The target is a DUF1579 domain-containing protein from Alphaproteobacteria, or possibly one domain of it: MGNDKRFESLARLVGSWKTTITMHREDGATGDVSHATDVYSWSANRKFLHHDVDADMGGQRHQSFEVIALNPSGEGFVSRSYDPDGSFSDYSCWFEGPAWNIEGAYLRFSGQFSESGDVLSGQWEQLTEAGHWQPFMKVMLRRNADEA

The starting design is a 70-residue minibinder: MSERERREVAEAIREELRELIDENPYGALFFFFNFRSLERNLSRYMDEEEIRELYFEFFREVRERIARRR

The site lies mostly on the target's strands. It offers hydrophobic side chains such as Met23, Met57, Leu107 and Phe136, a more polar stretch from Asp83 to Asp90, and loop residues including Arg25 and Tyr106. The binder faces it with its second, third and fourth helices. Every structure and binding outcome here comes from prediction rather than measurement. Each variant is compared with the baseline, the best design up to that point.

Does F33M favour binding or disfavour it? The prediction favours it. The binder's Phe33, in helix 2, packs against the target's Leu107, Trp124, Phe136 and Met137, and its backbone hydrogen-bonds to Ser89 and Tyr91. Methionine keeps only Leu107 and Phe136, while the binder's Asn34 gains a hydrogen bond to the target's Ser87. A flexible side chain may fit more comfortably, though the reduced contact does not itself explain the gain. F33M enters the baseline.

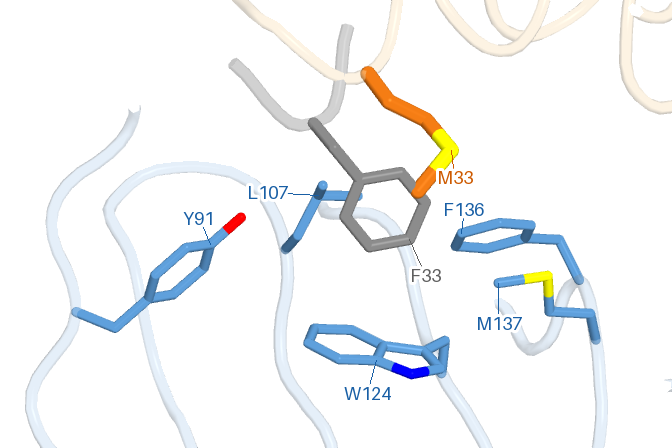
F33M beside the target's Tyr91, Leu107, Trp124, Phe136 and Met137, with the old side chain gray, the new one orange and target residues blue. Here and below, any dashes link polar atoms that lie close in one sampled model; some don't hold up in repeat predictions, and the text doesn't count them.

What impact does F30W have on binding strength? Predicted strength is essentially unaffected. Also in helix 2, the binder's Phe30 rests on the target's Met57, Gln60 and His62. Tryptophan holds Met57 and His62 and trades Gln60 for Ala55. This patch seems to accept either aromatic ring, and the baseline keeps phenylalanine.

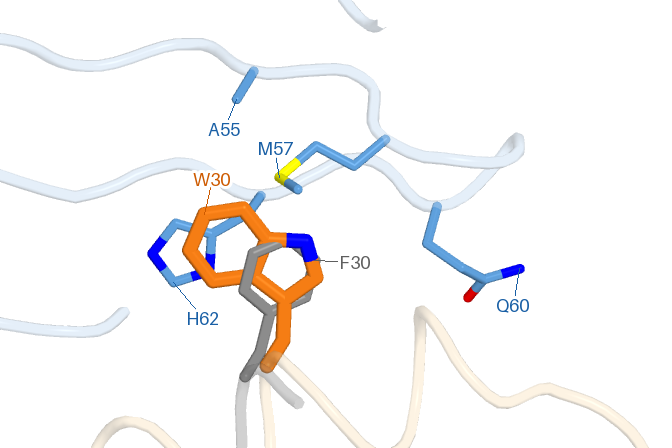
F30W with the target's Ala55, Met57, Gln60 and His62.

Suppose F59L is introduced: what happens to binding? It is predicted to weaken sharply. From helix 4, the binder's Phe59 reaches the target's Leu107, Gln126 and Phe136, whereas leucine reaches only Gln126. Leucine is hydrophobic too, but it apparently lacks the length and broad face to cover this surface. Phe59 stays.

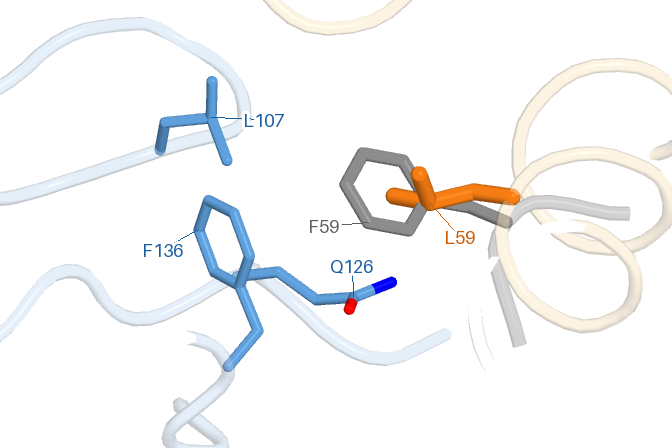
F59L with the target's Leu107, Gln126 and Phe136.

Does F35W improve on the baseline? No, modelled binding declines. At the start of helix 3, either ring lies against the target's Tyr106, and the tryptophan variant adds a backbone hydrogen bond to Ser89. However, the binder's Asn24 and Asn34 lose their hydrogen bonds to the target's Gln60 and Ser87, respectively. The larger ring may shift how the binder sits, and it is not kept.

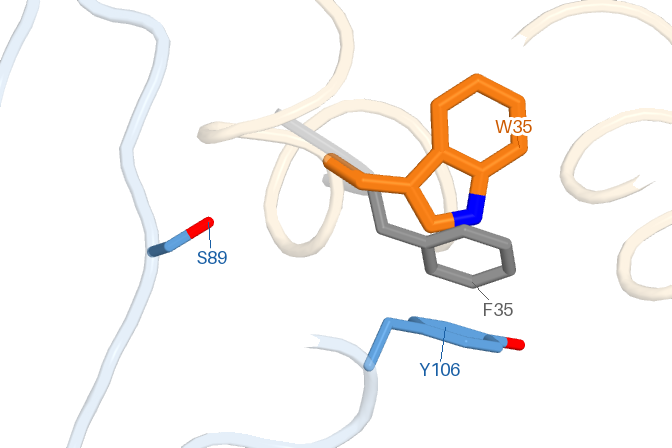
F35W with the target's Ser89 and Tyr106.

Which binds more strongly, E53S or the baseline? The baseline, by prediction, so it stands. Neither glutamate nor serine at this helix 4 position makes steady contact with the target, although the binder's Asn34 again loses its bond to the target's Ser87. Serine is a poorer helix former, which could matter, but the contacts offer no clear explanation.

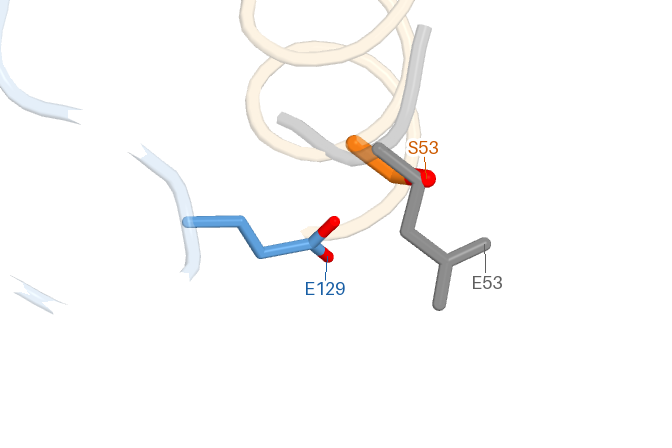
E53S with the target's Glu129.

Is R36Q favourable or unfavourable for binding? It is computed to be favourable. The binder's Arg36, in helix 3, leans on the target's Phe88 and forms a salt bridge with Asp90. Glutamine instead packs along Ser89 and Asp90 and hydrogen-bonds to the Asp90 backbone, while the binder's Arg40 takes up the contact with Phe88. An exposed salt bridge competes with water, so a close fit to the strand may be worth more. R36Q is carried forward.

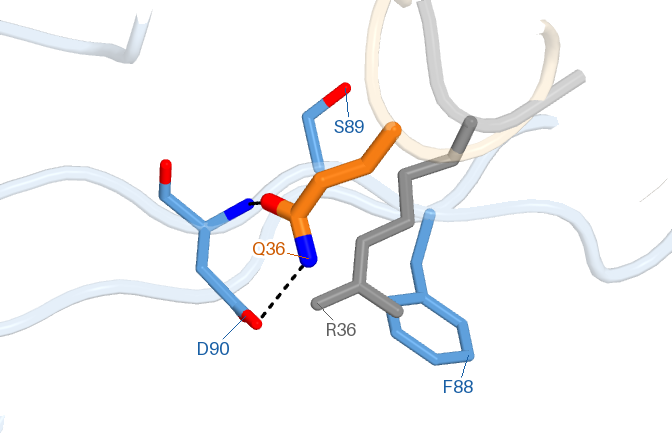
R36Q with the target's Phe88, Ser89 and Asp90.

How does L29W affect binding strength? Predicted strength decreases. The binder's Leu29, in helix 2, touches the target's Phe136. Tryptophan extends to Met137 as well, but the binder's Met33, a turn away, loses its own contact with Met137. The bulky ring seems to compete with its neighbour for space, and leucine remains.

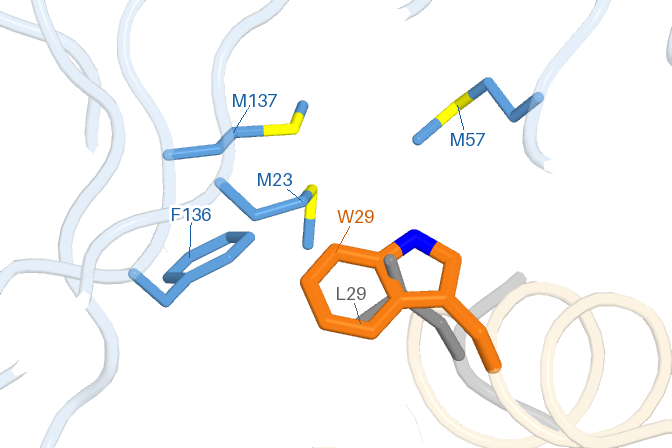
L29W with the target's Met23, Met57, Phe136 and Met137.

What would S37Y do to binding? The model expects it to weaken. The binder's Ser37, in helix 3, only grazes the target's Ser87 and Phe88. Tyrosine packs against Ser87, but farther off the binder's Phe30 loses touch with the target's Gln60. There may be too little room beside this strand for a ring, so serine is retained.

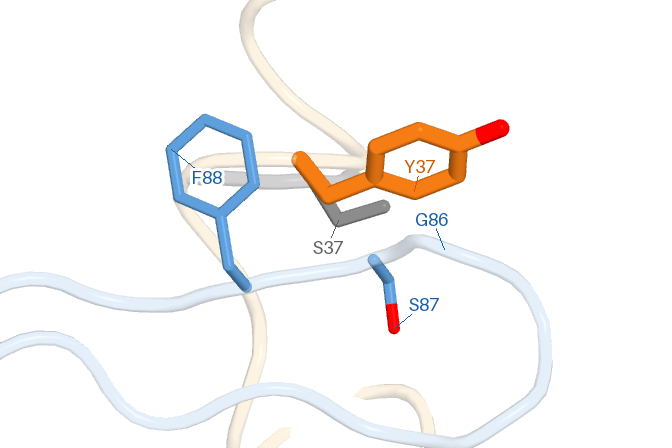
S37Y with the target's Gly86, Ser87 and Phe88.

Do Y55F and R63M together improve on the baseline? Yes, predicted binding improves. Both lie in helix 4. The binder's Tyr55 packs against the target's Tyr106, and phenylalanine adds Leu107. The binder's Arg63 hydrogen-bonds to the target's Gln126 and lies on Gln134 and Phe136, whereas methionine settles against Met23 and Phe136. Shedding a hydroxyl and a charge plausibly suits this hydrophobic surface, but neither mutation can be credited alone. Both join the baseline.

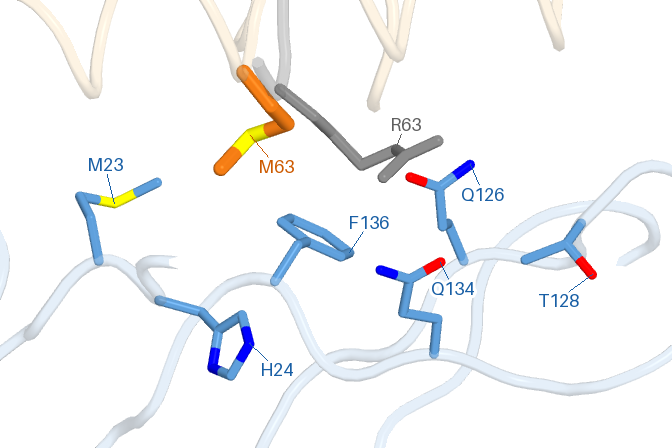
R63M with the target's Met23, His24, Gln126, Thr128, Gln134 and Phe136.

How does A67E rank against the baseline? They look equivalent in the prediction. Near the end of helix 4, the binder's Ala67 hydrogen-bonds through its backbone to the target's Arg25. Glutamate keeps that bond and adds packing and a salt bridge with Arg25, plus a hydrogen bond to the backbone of the target's Glu26. It also approaches the target's Asp27, so repulsion may offset the gains. Alanine stays.

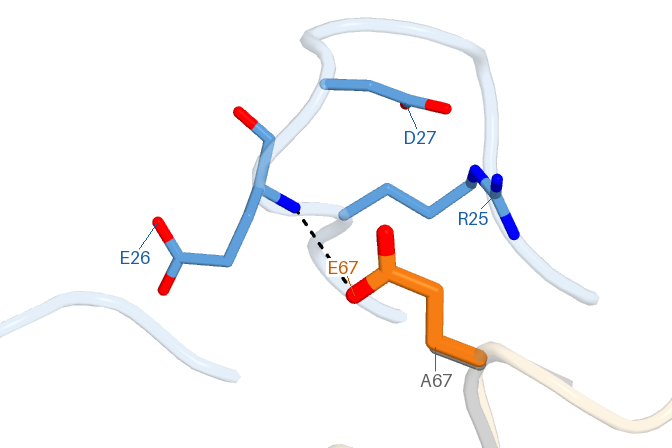
A67E with the target's Arg25, Glu26 and Asp27.

Does combining Y26S with F59M favour binding or disfavour it? The prediction strongly disfavours it. In helix 2, the binder's Tyr26 spreads over the target's Met23, Asp32, Met57, Gly58 and Gln60 and hydrogen-bonds to Asp32. Serine merely brushes Asp32 and Met57. Met59, like leucine before it, keeps Gln126 but loses Leu107 and Phe136. Either loss of a ring could contribute, and their shares cannot be separated. Neither mutation is kept.

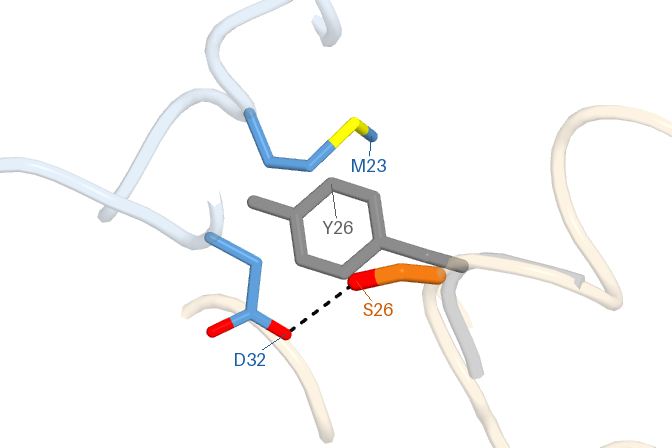
Y26S with the target's Met23 and Asp32, the old binder overlaid on the new pose.

What is the impact of F31K on binding strength? Computed strength increases. Neither side chain at this helix 2 position touches the target steadily. Elsewhere, the binder's Asn34 gains a backbone hydrogen bond to the target's Ser89, and the binder's Arg70 forms a salt bridge with the target's Asp32. Replacing an unused hydrophobic ring with a charged residue may help indirectly, though the cause is uncertain. F31K joins the baseline.

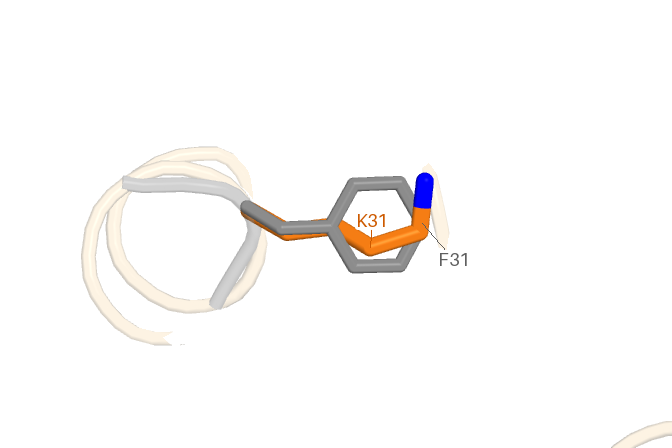
F31K, with no target residue near enough to draw.

Suppose we introduce F55D: what becomes of binding? It would probably weaken, according to the model. Aspartate still touches the target's Tyr106 and hydrogen-bonds to it, but gives up Leu107. The binder's Lys31 gains salt bridges with the target's Asp83 and Asp85, while the binder's Asn34 loses its bond to Asp83 and Met33 loses Phe136. A short, charged side chain seems a poor substitute for a ring beside Leu107, so Phe55 remains.

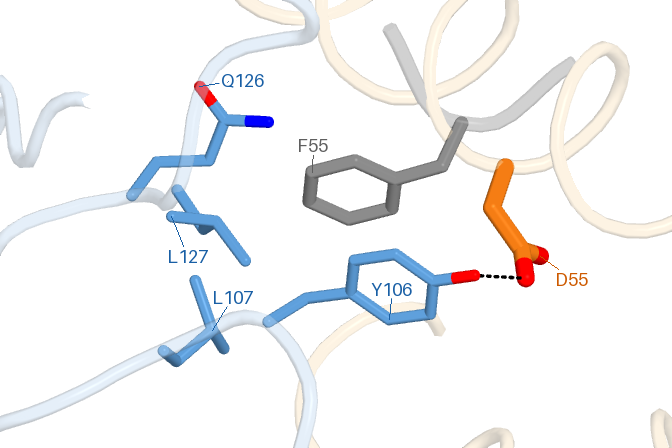
F55D with the target's Tyr106, Leu107, Gln126 and Leu127.

With Lys31 now in place, does A67E improve on the baseline? No, predicted binding is on a par. Glutamate again pairs with the target's Arg25 and bonds to the Glu26 backbone, and again sits near the negative Asp27. The same balance seems to hold, and the baseline is unchanged.

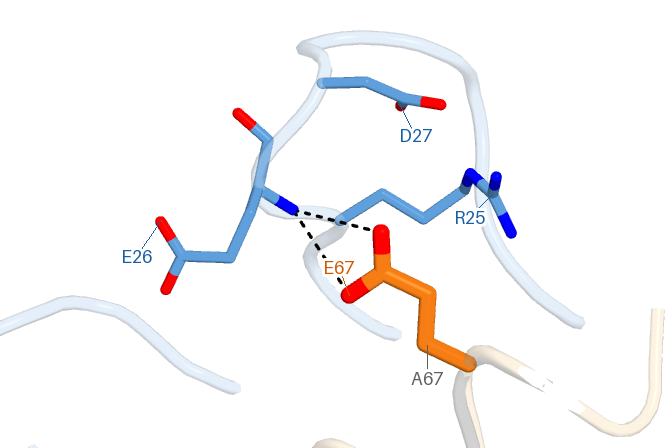
A67E in the Lys31 design, with the target's Arg25, Glu26 and Asp27.

Which is stronger, the baseline or a variant with both D22E and A67E? Neither; the model rates them about equally. The binder's position 22, in helix 1, makes no steady target contact as aspartate or glutamate. Glu67 still contacts the target's Arg25 and Glu26 and lies near Asp27, this time without the salt bridge. The pair is not adopted.

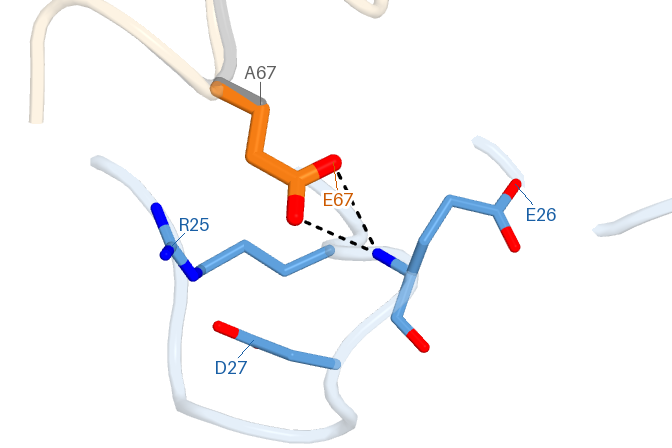
A67E, made alongside D22E, with the target's Arg25, Glu26 and Asp27.

Does E53R favour binding or disfavour it? Neither, the prediction suggests. Where the binder's Glu53 makes no steady contact, arginine just skims the target's Glu129. Since reversing the charge is tolerated, lost negative charge is unlikely to explain the earlier serine result. Glutamate and arginine both suit helices, which may be what counts. The baseline keeps Glu53.

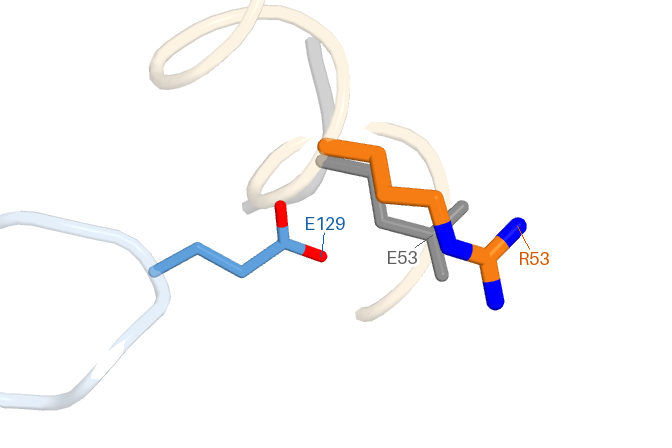
E53R with the target's Glu129.

The best design overall carries F31K, F33M, R36Q, Y55F and R63M. It is predicted to bind far better than the starting design, with a confidently modelled interface.

Its sequence is: MSERERREVAEAIREELRELIDENPYGALFKFMNFQSLERNLSRYMDEEEIRELFFEFFREVMERIARRR

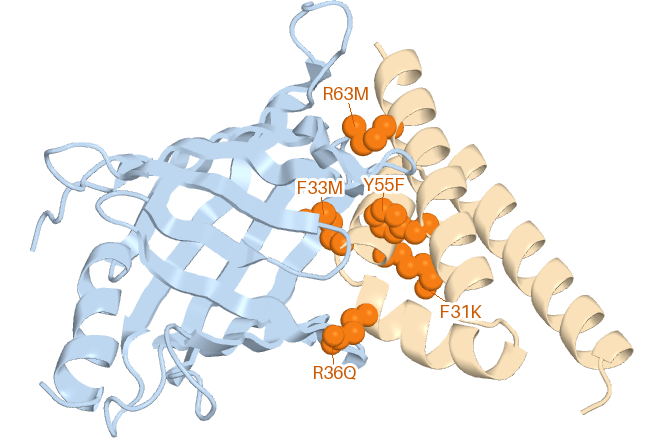
The final complex, with the target pale blue, the binder pale orange and side chains that differ from the start as orange spheres.

So what does this target want from a binder? The predictions favour hydrophobic coverage of its Tyr106, Leu107, Phe136 and Met23. The binder supplies this with phenylalanines at 35, 55, 56 and 59 and methionines at 33 and 63, and the ring at 59 looks especially important. Around the target's Met57, the favoured design keeps Tyr26, whose hydroxyl reaches Asp32, and an aromatic residue at 30. Along the target's polar stretch, it uses the neutral amides Asn34 and Gln36, which hydrogen-bond to the strands. Lysine is preferred to phenylalanine at binder position 31, and a long, helix-friendly residue to serine at 53.

The predictions discourage bulkier side chains at binder positions 29, 35 and 37, aspartate at 55, and giving up the ring at 59. Glutamate at 67 brings no computed benefit despite reaching the target's Arg25, so an added contact is best judged alongside what it crowds, displaces or repels.